The target was the MmpS family transport accessory protein from Sphingobacterium.

Target sequence: MKNLRNLSLILLSLTFTLSSCSKDDEPTPGSETKEVQYKIIGSTGVNISTIVYYDGDTPVSKTGNFGSEWTSEAKISTKTPMISANGMGPNDNSTLKAQIIVDGKVVKESAASTGKILQTNVSLF

Starting nanobody (VHH), numbered sequentially along its chain: EVQLVESGGGVVQPGGSLRLSCVASRIIYGLFFMAWYRQTPGNQRDWLATIVTGAPSKYADSVKGRFTVSRDNAKNTVYLQMNSLRPEDTALYYCRDMMNQYWGQGTLVTVSS

The two are predicted to dock like this:
């Protein structure tokens, strides 16, 4: 068979350098430590009673009478930037929302919850 | 007051699977922020997983990829699916309502041949 030698297809480099692997383009949640500050904002007369956020990689809960606004220490190191809070408002128009702050700038804010029984949360992932 | 009752613990061989349940009653805020913890004798409770309304679930590195948290709000129940179990997963497992600071009584998981 004289044609088999000439049918040696050049193995075109199947080096499909598909360098655009979709998984390389997505940040993995919890893969990188961030430094954040949290803020919880209630309307007038709201009492914030429970605040839960991550300290490092574990959730931490605080309970008390925090009033209508609460701000964390300036830098909290975590791979999981997230905060949640409960509050009670004096009327059905009372509101509660949460913010994540990085380098003095609000980078994410929750939609305000509304009512006498209030809950809010926000995350960066 | 909130009451949390865990169930589904038992004895399983390494590599096996278990599904834990946590049934809540008298919830004021719903199952908004629920977590699973475990405890070995003489140690603090270790956080494992969190399920939060409106956010992705989170896992401790020691269980990521093996454990999955889920919720059925109609049944007031949170689940922990545990796969590829190892002897070091032997512990008393608790659910926690993070918003109201309640703990269940725990359910025992033993992984041994």
């Amino acid at each position: 068979m004289k044609n088999l030698r000439n049918l040696s297809l050049i193995l075109l480099s199947l080096t499909f350098t598909l360098s655009s692997c979709s998984k390389d383009d997505e940040p993995t949640p919890g893969s990188e430590t961030k430094e954040v500050q949290y803020k919880i904002i209630g309307s007038t007369g709201v009492n914030i009673s429970t605040i839960v956020y991550y300290d490092g990689d574990t959730p931490v809960s605080k309970t008390g009478n925090f009033g209508s606004e609460w701000t964390s220490e300036a830098k909290i190191s975590t791979k999981t930037p997230m905060i949640s809070a409960n509050g009670m408002g004096p009327n059905d128009n009372s509101t509660l929302k949460a913010q994540i702050i990085v380098d003095g700038k609000v980078v994410k804010e929750s939609a305000a919850s509304t009512g006498k029984i209030l809950q809010t949360n926000v995350s960066l992932f | 007051e909130v009451q949390l009752v865990e169930s589904g613990g038992g004895v399983v061989q390494p590599g096996g699977s278990l599904r834990l349940s946590c049934v809540a009653s008298r919830i004021i805020y719903g199952l908004f922020f629920m977590a699973w913890y475990r405890q070995t004798p003489g140690n603090q409770r270790d956080w494992l997983a969190t399920i939060v309304t409106g956010a992705p679930s989170k896992y401790a590195d020691s269980v990521k990829g093996r454990f999955t948290v889920s919720r059925d709000n109609a049944k007031n129940t949170v689940y922990l699916q545990m796969n590829s179990l190892r002897p070091e997963d032997t512990a008393l497992y608790y659910c926690r309502d993070m918003m109201n600071q309640y703990w269940g009584q725990g359910t025992l998981v033993t992984v041994s041949s």

All structures and effects on binding described here were computed, and none was tested by experiment.

## Step 1: Y29R+T50A

The Y29R+T50A variant was predicted to bind about as tightly as the starting nanobody, which remained the working design. In CDR1, Tyr29 had rested against target Asn86, Ile117 and Gln119, whereas arginine found no steady partner. In CDR2, alanine gave up Thr50's hydrogen bond to target Tyr54. New contacts elsewhere in CDR2 may have offset these losses.

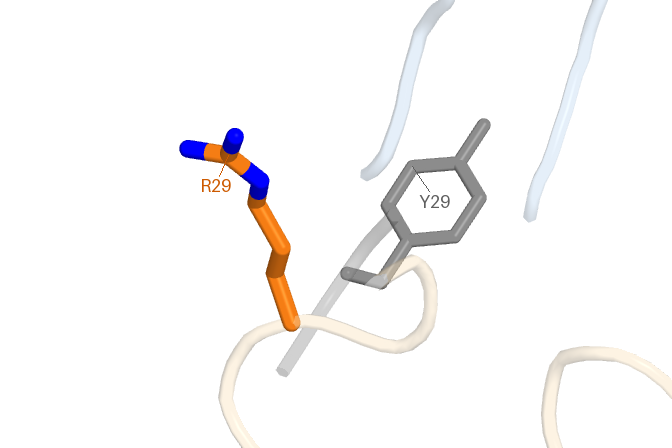
Y29R, with the old binder laid onto the new pose, the old side chain gray and the new one orange; target residues, blue in close-ups, are too distant to appear here. Dashes in these pictures mark polar contacts in a single prediction; the text goes by what most predictions agree on, which may be fewer bonds.

## Step 2: I28T+K58F+M99Y

The I28T+K58F+M99Y change hurt predicted binding severely and left no reliable pose. Binder Ile28 had touched target Ile117, and binder Lys58 had met Tyr54 and Thr80. Met99, in CDR3, had lain across target Val52, Ser84, Ala85 and Asn86. A rigid tyrosine may fit there less well than flexible methionine, though any of the replacements could have been responsible.

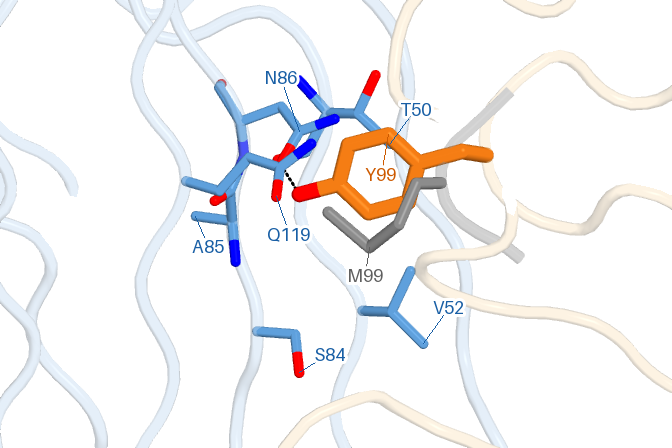
M99Y with target Thr50, Val52, Ser84, Ala85, Asn86 and Gln119.

## Step 3: Y29F+V52I+T53I

Following Y29F+V52I+T53I, the nanobody was expected to bind more weakly. Binder position 29 lost its hydroxyl, while CDR2 gained bulk at Val52, which had contacted target Met82, and at Thr53, which had only grazed target Asn121. The variant could not be placed with confidence, so contacts did not explain the loss.

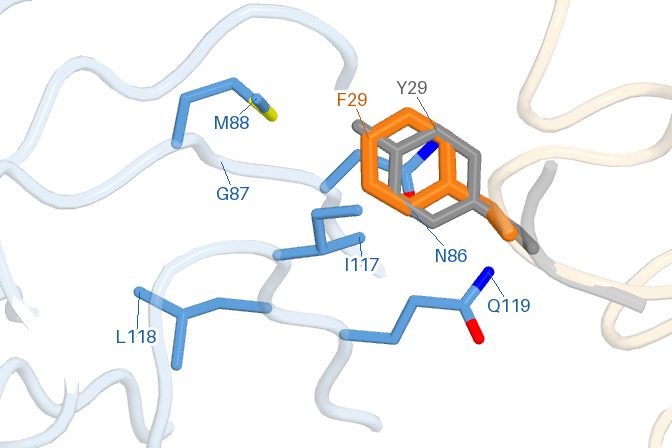
Y29F with target Asn86 to Met88 and Ile117 to Gln119.

## Step 4: P56L

On evaluation, P56L gave weaker computed binding than the working design. Pro56, in CDR2, had sat against target Phe125, and the leucine variant had no dependable pose. Since leucine is also hydrophobic, proline's compact ring or its restraint of the loop was probably what mattered.

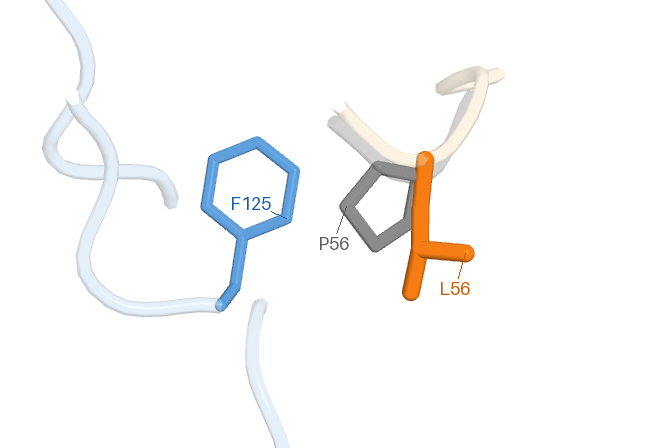
P56L with target Phe125.

## Step 5: A55V

Carrying A55V, the nanobody was predicted to be a stronger binder, and it became the working design. Ala55, in CDR2, had touched only target Met82, but valine reached Phe125 as well. Its extra methyl groups plausibly covered more of this hydrophobic patch, although binder Val52 lost its own contact with target Met82.

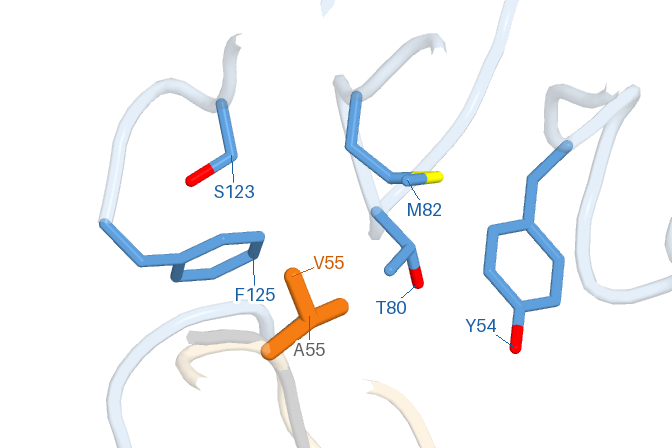
A55V, with the old binder laid onto the new pose, beside target Tyr54, Thr80, Met82, Ser123 and Phe125.

## Step 6: Y29F+F32N+K58R

According to the prediction, Y29F+F32N+K58R bound worse than the working design. Binder Phe29 kept target Ile117 and Gln119 but lost Asn86. At CDR1 position 32, ring contact with target Asn121 gave way to a hydrogen bond to Gln119. In CDR2, Arg58 lost lysine's salt bridge to target Asp57 and bonded to the backbone of target Gly30. This step alone could not separate their effects.

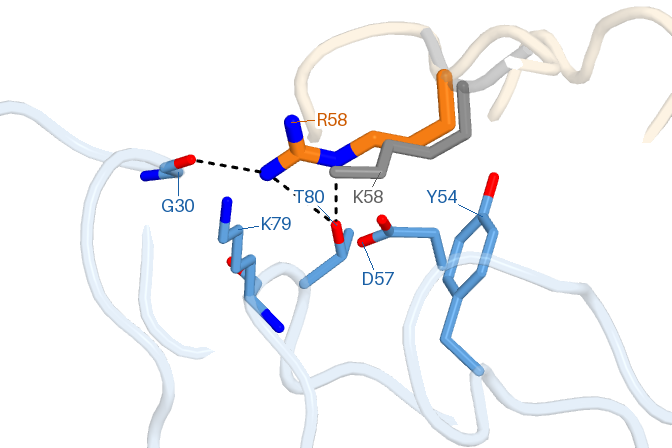
K58R with target Gly30, Tyr54, Asp57, Lys79 and Thr80.

## Step 7: Y29F+K58R

The Y29F+K58R variant was modelled as binding more tightly than the working design and was carried forward. Binder Phe29 lay along target Ile117, Leu118 and Gln119. Binder Arg58 hydrogen-bonded to target Thr80 and the backbones of target Gly30 and Lys79, a spread of partners that suits arginine's broad guanidinium group. The two replacements shared the credit. Step 6 differed only by F32N, which was therefore unfavorable in that setting.

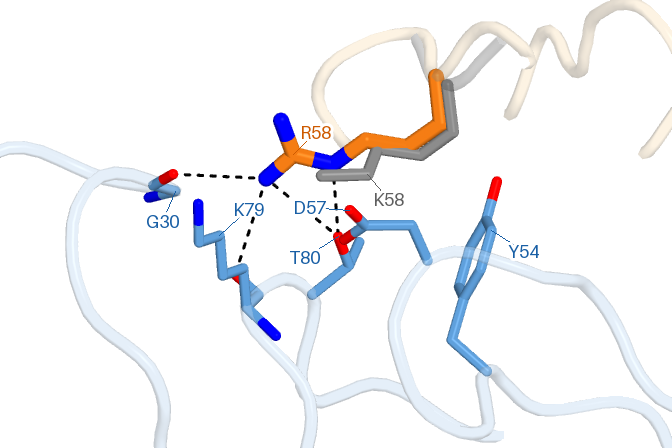
K58R among target Gly30, Tyr54, Asp57, Lys79 and Thr80.

## Step 8: V55I+M99A

The V55I+M99A change greatly harmed modelled binding, and no trustworthy pose emerged. Alanine removed most of the binder side chain that had covered target Val52, Ser84, Ala85 and Gln119, possibly leaving a gap. Isoleucine may also have crowded target Met82 and Phe125.

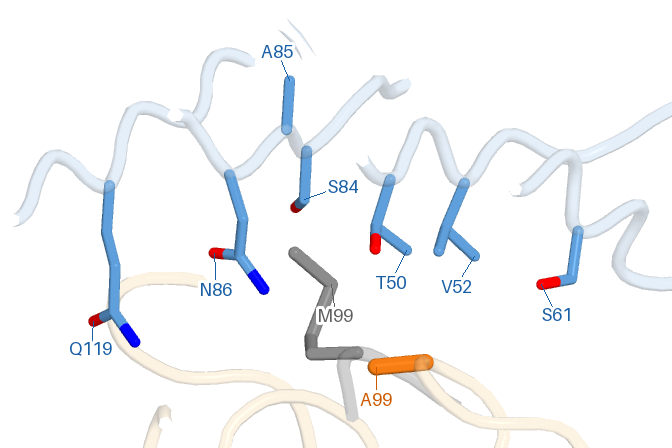
M99A with target residues including Val52, Ser84, Ala85, Asn86 and Gln119.

## Step 9: F32Q+F33Y

After F32Q+F33Y, predicted binding was far weaker, with the pose uncertain. Binder Phe32 had touched target Asn121, while its neighbor Phe33 had nestled among target Val52, Tyr54, Pro59 and Met82. Burying a hydroxyl in such nonpolar surroundings is costly without a hydrogen-bond partner, which offered one possible explanation, but F33Y was not tried alone.

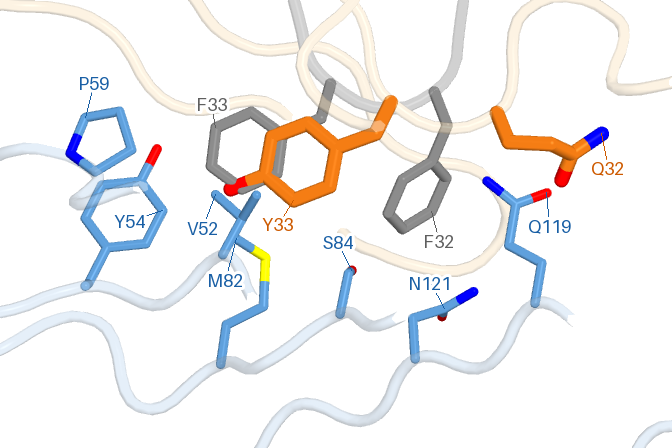
F33Y and F32Q with target residues including Val52, Tyr54, Pro59, Met82 and Asn121.

## Step 10: G30R+F32N+M98F

When evaluated, G30R+F32N+M98F showed stronger computed binding and became the working design. Binder Gly30 had lacked a steady contact, whereas Arg30 leaned on target Gln119 and bonded to it through its own backbone. Binder Asn32 hydrogen-bonded to target Ser84. In CDR3, Phe98 kept methionine's contacts with target Val52 and Pro59 and added a backbone hydrogen bond to Ser61.

F32N had been a liability in step 6. Here it may have benefited from its different partner, or the other replacements may have outweighed its cost.

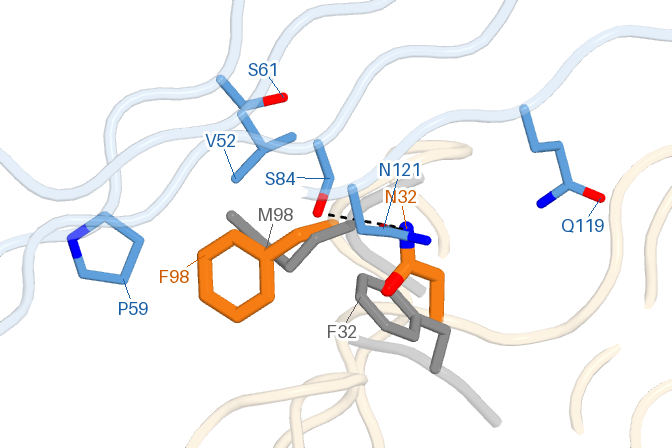
M98F and F32N with target Val52, Pro59, Ser61, Ser84, Gln119 and Asn121.

## Step 11: F29D+F98W

With F29D+F98W, the nanobody was expected to be a weaker binder than the working design. Binder Phe29 had by now spanned target Asn86, Gly87, Met88, Ile117 and Gln119, and the short, charged aspartate held none of them. Binder Trp98 stayed on target Val52 and Pro59 but lost the hydrogen bond to Ser61. The pose also shifted, making the cause harder to locate.

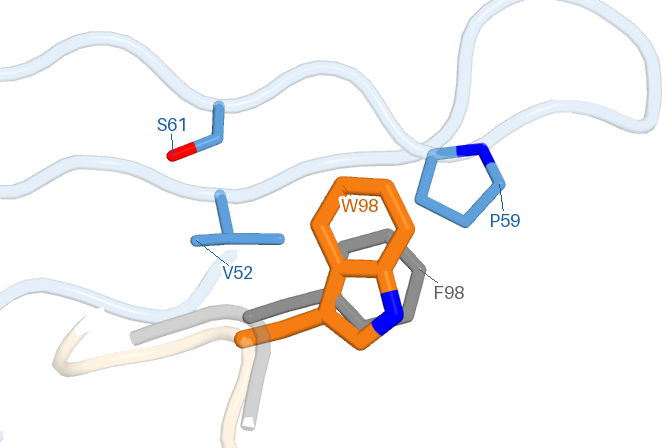
F98W with target Val52, Pro59 and Ser61.

## Step 12: F29W+R30L

The prediction had F29W+R30L binding worse than the working design. Binder Trp29 kept most of phenylalanine's contacts and bonded to the backbone of target Leu118. Binder Leu30 retained the backbone bond to target Gln119 but no longer packed against it. The pose moved and binder Asn32 lost its bond to target Ser84, so a gain in one place may have been paid for elsewhere.

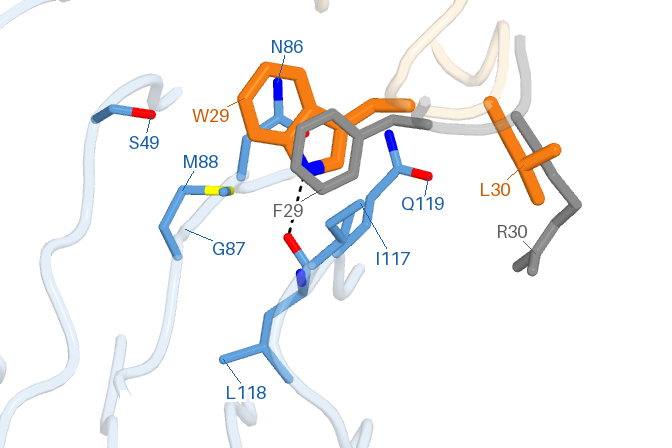
F29W and R30L, with the old binder laid onto the new pose, near target Asn86 to Met88 and Ile117 to Gln119.

## Step 13: R30I+F33R+G54Q

The R30I+F33R+G54Q variant was predicted to bind far less tightly than the working design and had no credible pose. F33R put a charge where the binder had faced a hydrophobic patch, a likely penalty. The other replacements could also have disturbed backbone hydrogen bonds, from binder Arg30 to target Gln119 and from binder Gly54 to target Ser123.

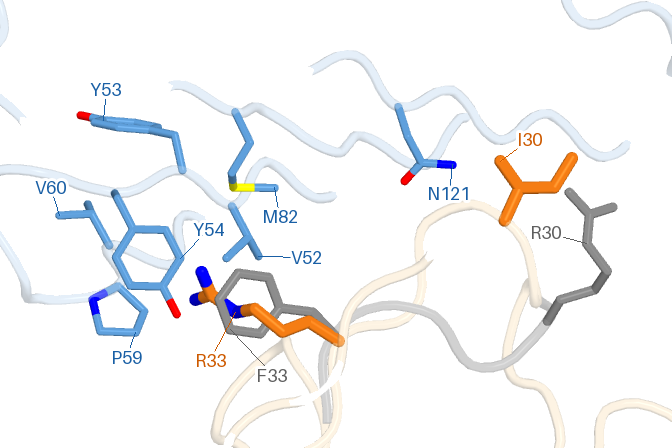
F33R and R30I, with the variant laid onto the earlier pose, near target Val52, Tyr54, Pro59, Met82 and Asn121.

## Step 14: V55M+P56V

The V55M+P56V change hurt computed binding. Binder Met55 kept target Met82 but left Phe125 for Asn121, Val122 and Ser123, while binder Val56 only brushed Phe125. Hydrogen bonds from binder Asn32 and Gly54 also disappeared. CDR2 seemed to have lost its seating, despite methionine's longer reach.

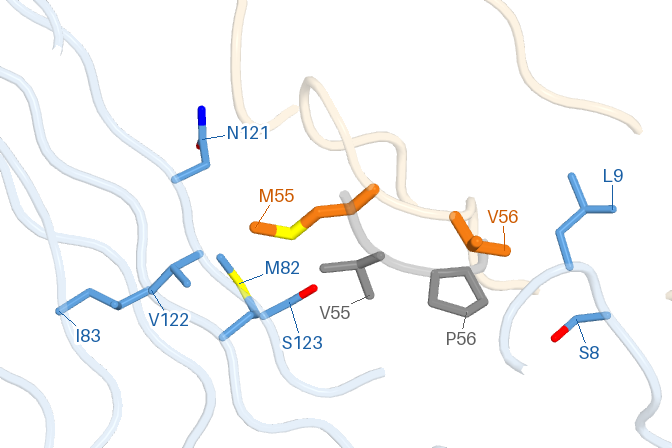
V55M and P56V with target residues including Met82, Asn121, Val122 and Ser123.

## Step 15: P56A

Following P56A, the nanobody was modelled as binding more weakly. Alanine scarcely reached target Phe125. Binder Thr53 parted from target Asn121, and binder Gly54 and Asn32 lost their bonds to target Ser123 and Ser84. With both a larger and a smaller residue faring worse as single replacements, proline appeared to shape the loop as well as supply a contact.

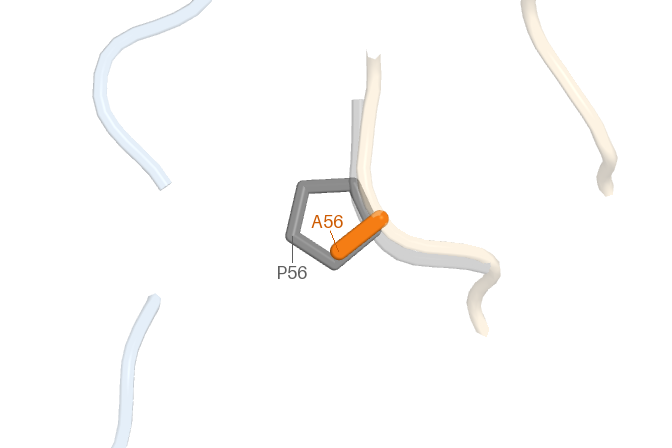
P56A, with the old binder laid onto the new pose and no target residue near enough to draw.

## Step 16: F33L+P56Q

Evaluation of F33L+P56Q gave much weaker predicted binding than the working design. Binder Leu33 retained target Val52 but lost Tyr54, Pro59 and Met82, suggesting that leucine could not cover the area of a flat ring. In a shifted pose, binder Gln56 met target Pro29 instead of Phe125, and neighboring CDR2 contacts fell away. Either replacement could have contributed.

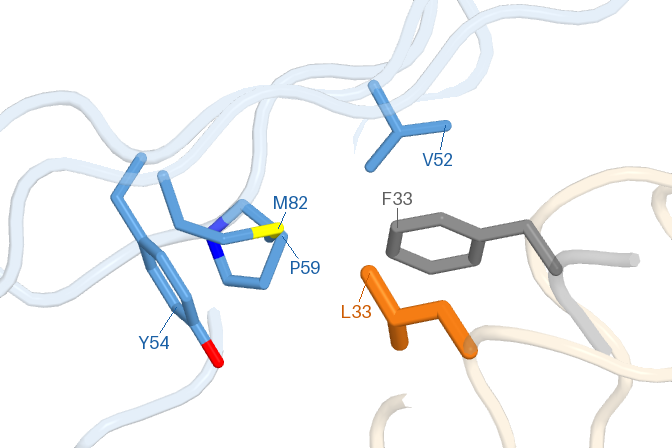
F33L with target Val52, Tyr54, Pro59 and Met82.

## Step 17: F29Q+Q101N

Carrying F29Q+Q101N, the nanobody was expected to be a far weaker binder than the working design. Binder Gln29 made no lasting contact, and neighboring CDR1 residues lost interactions too. In CDR3, Gln101 had hydrogen-bonded to target Ser61 and Thr63. Asparagine, one methylene shorter, only skimmed Thr63, presumably for lack of reach. The share of each replacement remained unresolved.

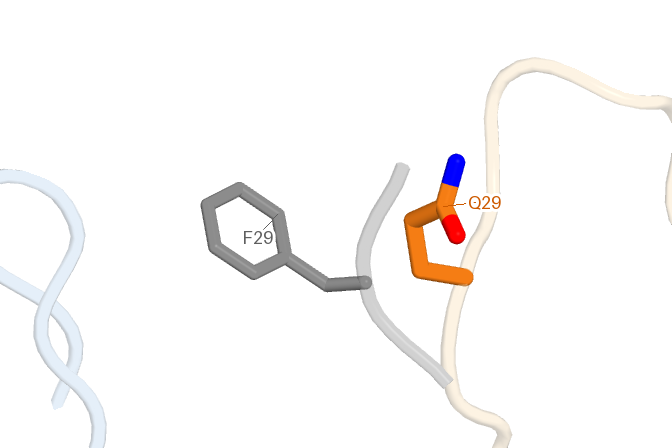
F29Q, with the old binder laid onto the new pose and no target residue close enough to show.

## The final design

The best design overall came from step 10 and carried Y29F+G30R+F32N+A55V+K58R+M98F. It was predicted to bind far better than the starting nanobody, with a confidently modelled interface.

Final sequence: EVQLVESGGGVVQPGGSLRLSCVASRIIFRLNFMAWYRQTPGNQRDWLATIVTGVPSRYADSVKGRFTVSRDNAKNTVYLQMNSLRPEDTALYYCRDFMNQYWGQGTLVTVSS

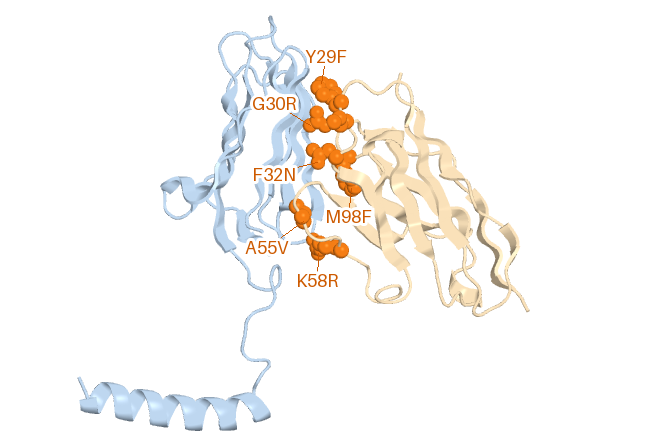
The whole final complex, with the target pale blue, the binder pale orange and side chains that differ from the start as orange spheres.

## What this target wants from a binder

The predictions favored hydrophobic side chains fitted to the target's strands. Binder Phe33 covered target Val52, Tyr54, Pro59 and Met82, binder Phe98 shared that patch, and flexible Met99 extended to target Ser84, Ala85 and Asn86. Binder Phe29 was favored near target Ile117 and Gln119, although arginine there had been tolerated alongside T50A. In CDR2, single replacements gave the clearest support to compact Val55 and rigid Pro56 against target Phe125.

Around these, the predictions favored polar groups with enough reach: binder Arg58 for target Asp57 and Thr80, and binder Gln101 for target Ser61 and Thr63. Binder Arg30 and Asn32, facing target Gln119 and Ser84, were favored only as part of a combination.

They argued most directly against replacing binder Pro56. Less directly, since these changes came in groups, they argued against altering binder Phe33 or Met99, enlarging Val55, shortening Gln101, or putting aspartate, glutamine or tryptophan at position 29.